A minibinder's interface with a sulfur carrier protein

The starting design is an 80-residue, three-helix minibinder that rests its first two helices against the molybdopterin synthase sulfur carrier subunit from Pirellulaceae.

Target sequence: MNVRVKLFALTQDLAGTDEVSLELAAPVTIAAIRTSLAEAVPALRPILSSCAFAVDNEYATNATEITGPAEIACLPPVSGG

Starting binder: SILARPYIELAEYVERLIEEIRKYNPATVKKILRIVERSIEKGVREVRENPEDEELRRAVDLLIEMFELAKAHLAAVLAQ

Helix 1 runs from target Y59 to the target's tail, P76 to G80. Helix 2 crosses the target's strand residues A54 and L75 and reaches its loops at F8 and N57. Below, target residues are labelled as such, and all others are the binder's. Every structure and every effect on binding here comes from computation, with no experiment behind it.

Q: The first candidate is E9F+R38H. E9, in helix 1, hydrogen-bonds to target Y59 and lies against it, while R38, in helix 2, touches target N57. Does the pair weaken or strengthen predicted binding?

A: It weakens it greatly, and no reliable bound arrangement emerges. Phenylalanine cannot make the hydrogen bond of E9, which may matter, though R38H could share the blame. The start remains the running best.

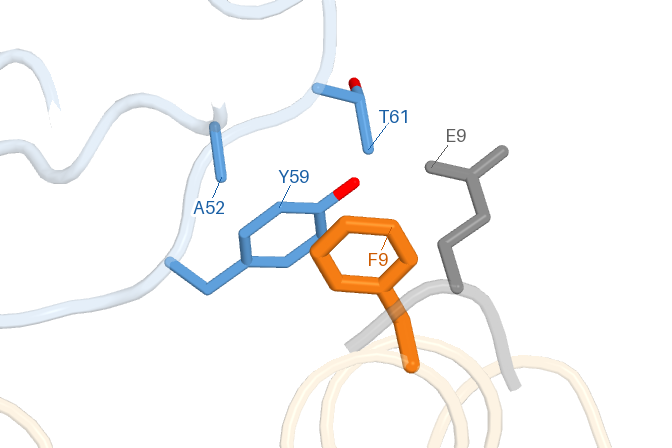
E9F beside target A52, Y59 and T61, with the old side chain gray, the new one orange and target residues blue. In every panel, a dashed line is a polar contact in that particular model; the description keeps to bonds found in a majority of the models.

Q: In helix 2, K31 touches target F8, I35 covers target A54, N57, E58 and L75, and R38 meets target N57. Would K31Q+I35V+R38A be expected to raise or lower binding?

A: Lower it, most likely. Q31 and A38 keep their partners, but V35 no longer reaches target E58 or L75. The shorter side chain may underfill this patch, although its effect is not isolated.

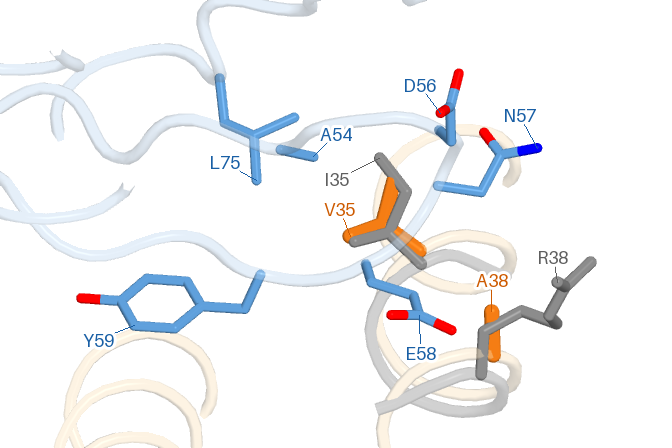
I35V and R38A near target A54, N57, E58 and L75.

Q: Y13, in helix 1, lies on target A52, L75 and V78 and hydrogen-bonds to the backbone of target P76. K31 touches target F8, and I32 touches target P76. Is Y13S+K31F+I32W likely to make the binder stickier?

A: No, it is predicted to be far less sticky. The binder cannot be placed with confidence. Removing the tyrosine ring may leave a hollow, while the new aromatics may crowd helix 2.

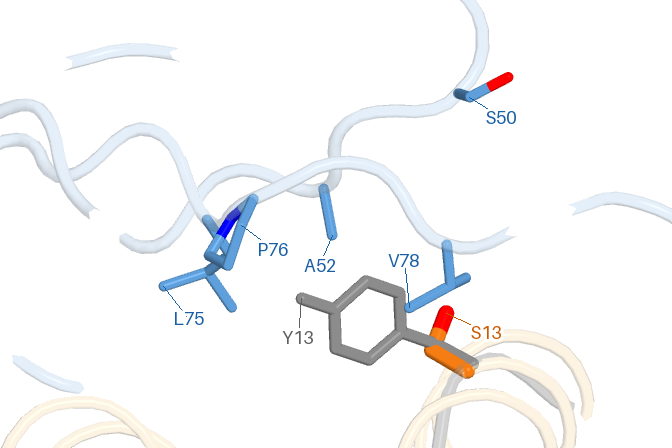
Y13S laid onto the earlier design's pose, near target A52, L75, P76 and V78.

Q: Y13F+R16E+L78E changes the same tyrosine, along with R16, which lies along target V78 and G80, and L78, a helix 3 residue with no lasting target contact. Does it weaken predicted binding?

A: Yes, severely. No dependable complex is modelled. Phenylalanine lacks the hydroxyl that bonds to the target backbone, but the charge reversal at 16 or the loss of a nonpolar side chain from helix 3 could also contribute.

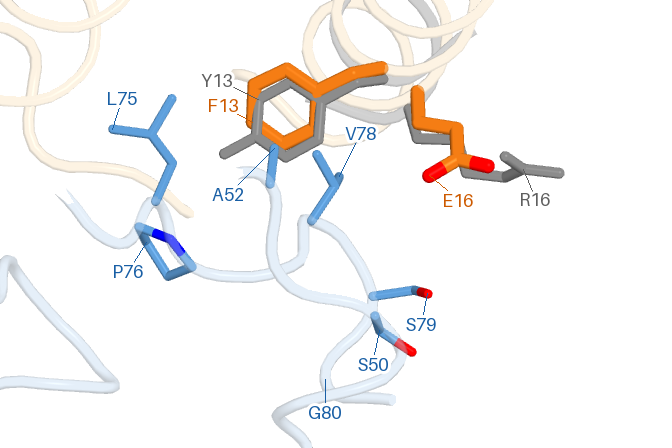
Y13F and R16E beside target A52, P76, V78 and G80.

Q: I only have budget for candidates predicted to improve binding. S39, in helix 2, hydrogen-bonds to the backbone of target Y59. Does S39T qualify?

A: It qualifies; predicted binding rises greatly, and this becomes the running best. T39 keeps the hydrogen bond and also presses against target Y59. Its extra methyl group probably adds nonpolar contact while leaving the hydroxyl in place.

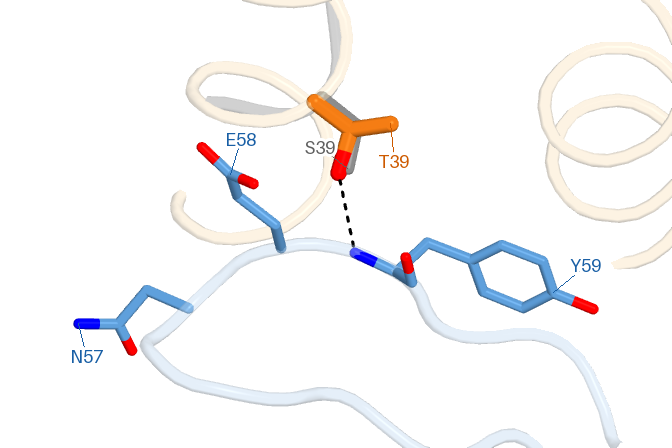
S39T beside target N57, E58 and Y59.

Q: L10, in helix 1, rests against target Y59. In helix 2, I35 covers target A54, N57, E58 and L75, and R45 only skims target E58. Does L10Y+I35F+R45M weaken or strengthen modelled binding?

A: It weakens it drastically, leaving no trustworthy placement on the target. The aromatic rings at 10 and 35 may be too bulky for the spaces that leucine and isoleucine fill, but the effects of the three mutations cannot be separated.

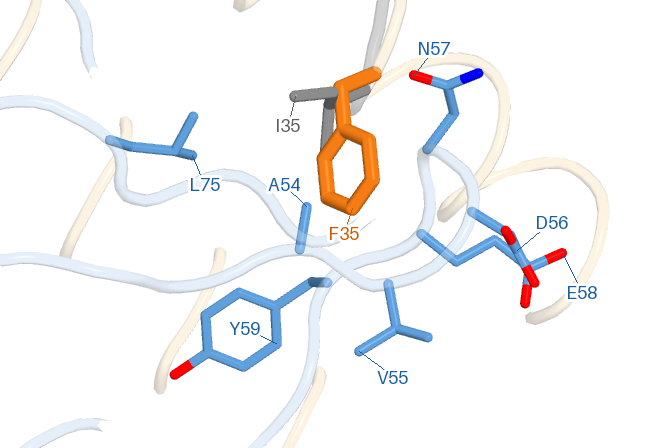
I35F laid onto the earlier design's pose, near target A54, N57, E58 and L75.

Q: E20, in helix 1, touches target V78 and S79 and hydrogen-bonds to the latter's backbone and side chain. Relative to the running best, would E20R be expected to raise or lower binding?

A: Neither; it would likely leave binding about unchanged, so the running best stands. R20 touches target V78 and bonds to its backbone instead, while R16 loses target G80. The exchange seems roughly even, suggesting that a negative charge is not essential here.

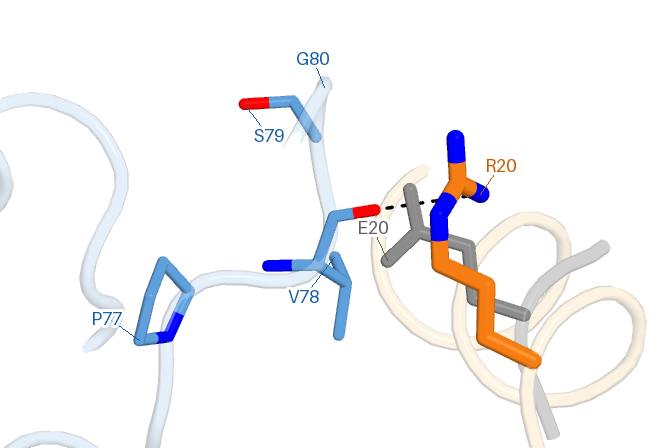
E20R along target P77, V78, S79 and G80.

Q: E20 bonds to target S79, and K31 touches target F8. Y24, in the loop after helix 1, rests on target A9 and P76 and bonds to the backbone of target P77. Is E20N+Y24Q+K31V likely to make the binder stickier?

A: Yes, it is predicted to be stickier, and all three mutations carry forward. N20 hydrogen-bonds to the backbone of target V78 and G80, Q24 bonds to that of target V78, and V31 stays on target F8. Nearby, T28 gains target A9 and P76, I32 shifts from target P76 to L75, and R16 loses its hold on the tail. The amides may suit the exposed backbone, but no single mutation can take the credit.

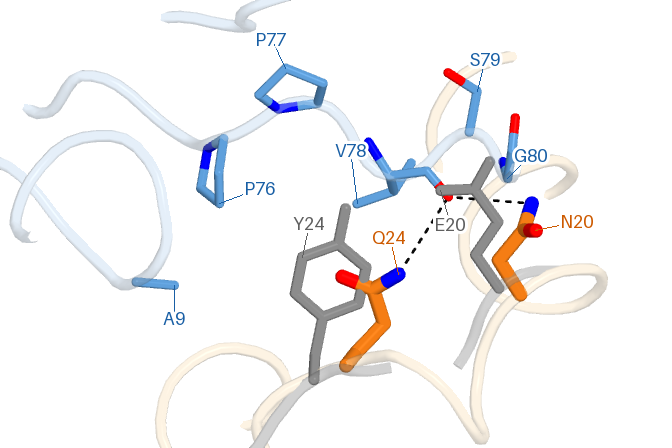
E20N and Y24Q beside target A9, P76, V78, S79 and G80.

Q: Neither N25, in the loop, nor M66, in helix 3, keeps any regular contact with the target. Does N25D+M66L weaken predicted binding?

A: No, it strengthens it, and both mutations join the running best. D25 and L66 also stay off the target, so contacts do not explain the gain. Aspartate might stabilize the start of helix 2, or leucine might improve the binder's own packing.

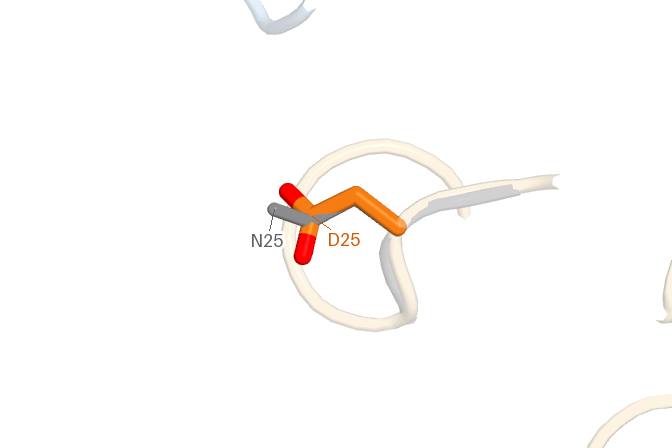
N25D, with no target residue near enough to draw.

Q: R16 now only grazes target V78 and S79, and Q24 rests on target V78. If only predicted improvements are worth making, does R16K+Q24D qualify?

A: It doesn't; predicted binding goes down. K16 settles against target V78, but D24 hardly reaches that residue, and N20 loses its bond to the backbone of target G80. A disturbed grip on the tail is a plausible cause, arising from either mutation.

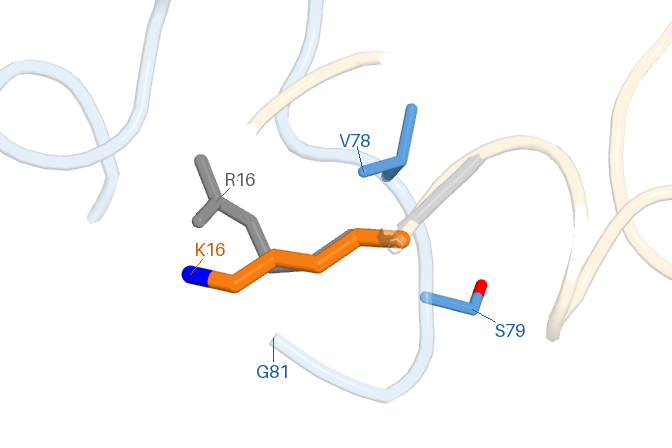
R16K near target V78, S79 and G81.

Q: Y13 lies on target A52 and V78 and bonds to the backbone of target P76, while Q24 touches target V78. Does Y13F+Q24S weaken or strengthen computed binding?

A: It weakens it. F13 retains only target A52, S24 just brushes target V78, and N20 loses its backbone bond there, although I35 gains target E58. The missing hydrogen bonds probably loosen the hold on the tail.

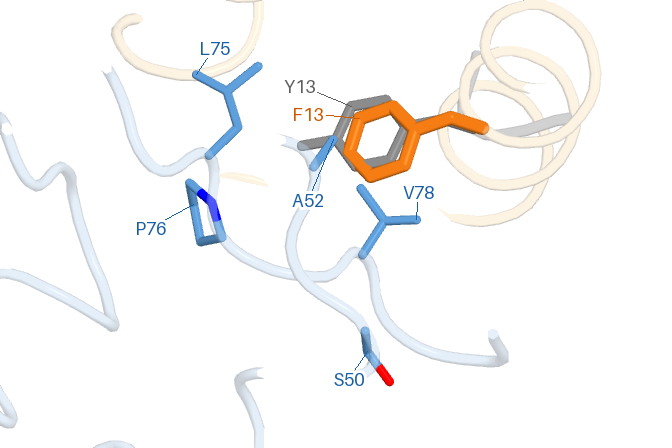
Y13F among target A52, L75, P76 and V78.

Q: Q24V alone replaces the loop glutamine that rests on target V78. Would it be expected to raise or lower binding?

A: Neither; predicted binding holds about level, and the running best keeps Q24. V24 makes only glancing contact with target V78, which suggests that close packing from this position contributes little.

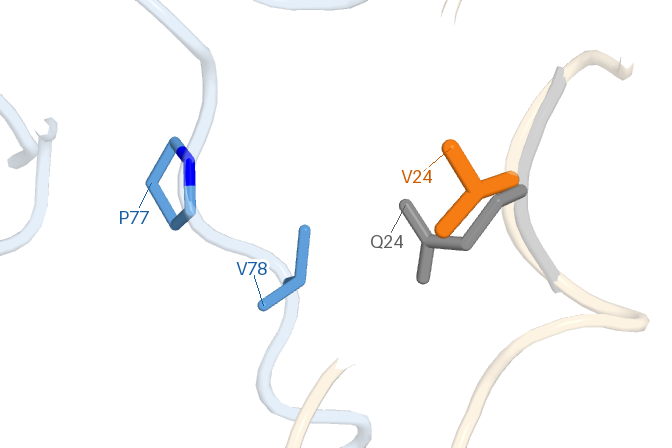
Q24V beside target P77 and V78.

Q: Early in helix 1, P6 sits against target Y59 and T61, and L10 also meets target Y59. Is P6K+L10M likely to make the binder stickier?

A: No, it is expected to be less sticky. K6 forms a salt bridge with target E58 and both new residues touch target Y59, but contact with target T61 disappears. Y13 also gains target L75, and I35 gains target E58. The contacts do not readily explain the drop; perhaps two flexible side chains fit less snugly than proline and leucine.

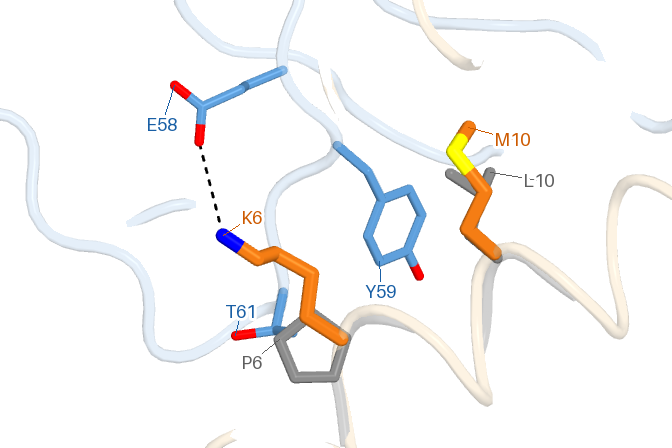
P6K and L10M around target E58, Y59 and T61.

Q: E9 and L10 both lie against target Y59, and E9 hydrogen-bonds to it. Does E9S+L10F weaken modelled binding?

A: No, it looks largely unaffected, and neither mutation is kept. S9 preserves both the bond and the packing, and F10 still meets target Y59. This site seems to accept some change in size when those interactions survive.

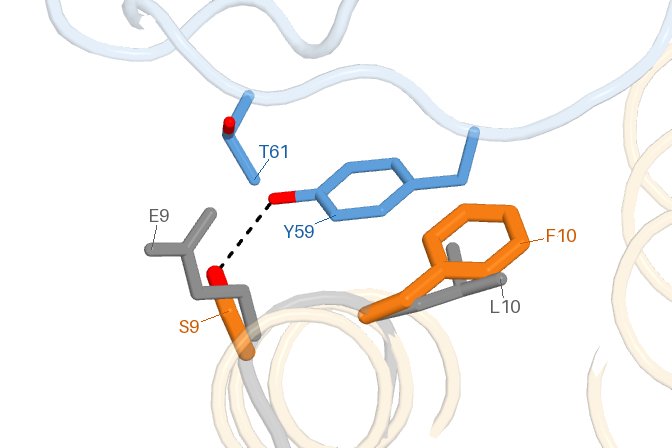
E9S and L10F near target Y59 and T61.

Q: N20 touches target V78 and S79 and bonds to the backbone of target V78 and G80, while I32 rests on target L75. On a budget reserved for predicted gains, does N20D+I32V qualify?

A: It doesn't; predicted binding falls. V32 keeps target L75, but D20 bonds only to target S79, and Q24 loses target V78. R16 regains the tail and E19 bonds to the backbone of target G81, apparently without making up the difference. Unlike asparagine, aspartate has no side-chain donor for backbone carbonyls, which may be the problem.

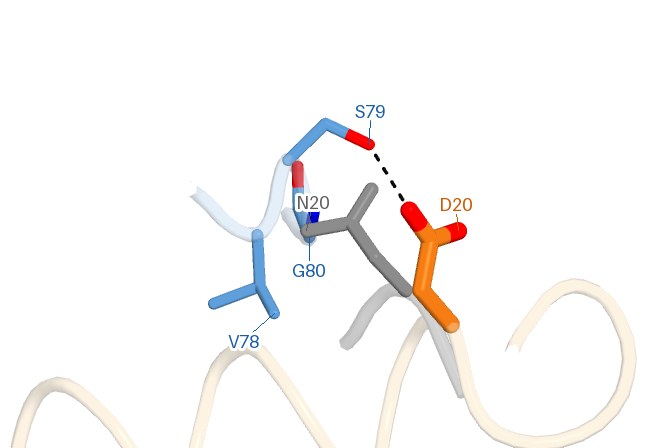
N20D beside target V78, S79 and G80.

Q: Y13 contacts target A52 and V78 and bonds to the backbone of target P76, while T39 touches target Y59 and bonds to its backbone. Does Y13E+T39S weaken or strengthen predicted binding?

A: It weakens it sharply. E13 scarcely reaches target V78, and S39 keeps its bond but loses the packing. I32 also leaves target L75, while I35 picks up target E58 and Y59. Undoing S39T probably costs something, as does putting a charge on a largely nonpolar patch.

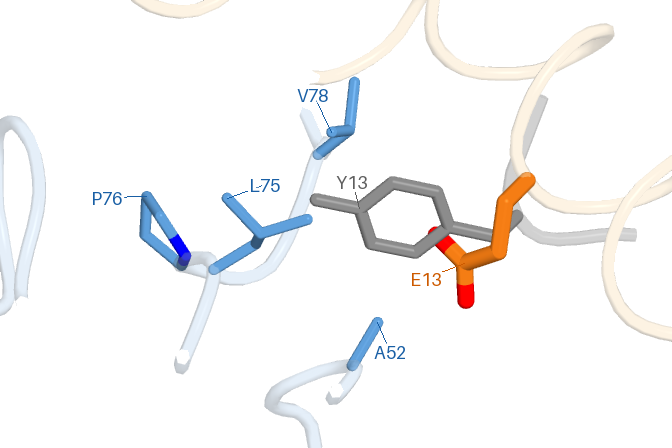
Y13E among target A52, L75, P76 and V78.

Q: Q24Y returns the starting tyrosine to the position where glutamine touches target V78. Relative to the running best, would it be expected to raise or lower binding?

A: Lower it, most likely. Y24 touches target V78 without recovering its original partners, and N20 loses its bond to the backbone of target G80. With T28 now against target A9 and P76, the bulky ring may have no comfortable place and may nudge the tail aside.

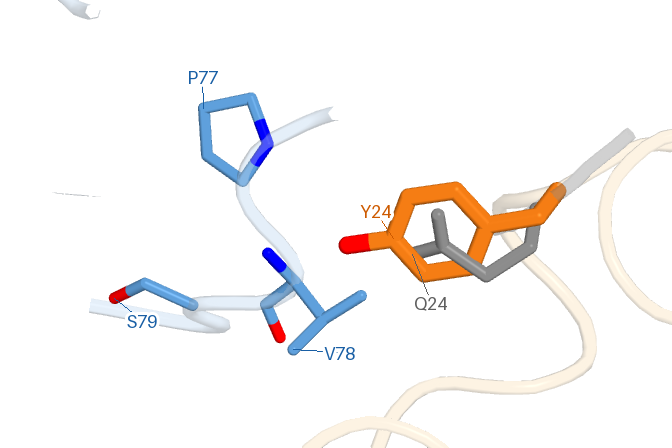
Q24Y near target P77, V78 and S79.

Q: Q24 touches target V78, and I35 covers target A54, N57 and L75. Is Q24D+I35E likely to make the binder stickier?

A: No, it is predicted to be less sticky by a wide margin. The binder's placement becomes too uncertain to read contacts from. Burying a carboxylate against target A54 and L75 is probably costly, though Q24D, also present in an earlier candidate predicted to be weaker, may contribute.

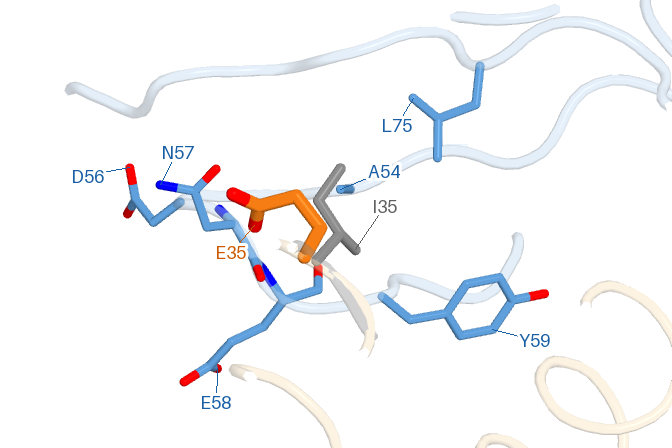
I35E laid onto the earlier design's pose, near target A54, N57 and L75.

Q: E9 touches and hydrogen-bonds to target Y59, and T28, in helix 2, sits against target A9 and P76. Does E9F+T28I weaken computed binding?

A: Yes, greatly. F9 touches target Y59 without the bond, I28 trades its partners for target F8, and Q24 loses target V78, while I35 gains target E58. Both candidates with F9 fare badly whereas the one with S9 holds level, which points to the hydrogen bond, but none changes position 9 alone.

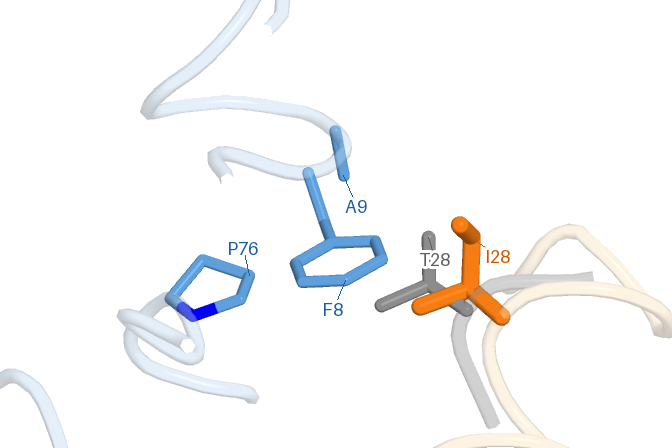
T28I beside target F8, A9 and P76.

The best design overall carries E20N+Y24Q+N25D+K31V+S39T+M66L. It is predicted to bind far better than the start, and its interface is modelled with confidence.

Final binder: SILARPYIELAEYVERLIENIRKQDPATVKVILRIVERTIEKGVREVRENPEDEELRRAVDLLIELFELAKAHLAAVLAQ

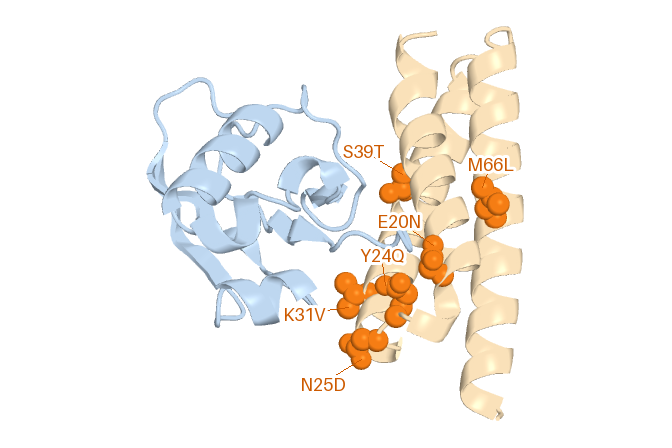
The whole final complex, with the target pale blue, the binder pale orange and side chains that differ from the start as orange spheres.

The predictions favor a binder that holds target Y59, covers the nonpolar strand patch and hydrogen-bonds to the tail's backbone. Around target Y59, the clearest preference is threonine at 39, which both bonds and packs. P6, a hydrogen-bonding side chain at 9 and a nonpolar one at 10 complete that site. Over target A52, A54 and L75, the favored designs carry Y13, I32 and I35, with the tyrosine hydroxyl reaching the backbone of target P76. They use asparagine at 20 for the tail, T28 for target A9 and P76, and V31 for target F8, while R38 and K42 meet target N57 and E58. Position 24 accepts glutamine or valine.

The predictions argue against tyrosine at 24 in the final setting. Less firmly, since these mutations come in combinations, they also disfavor replacing Y13, shrinking, enlarging or charging I35, phenylalanine at 9, and aspartate at 20 or 24.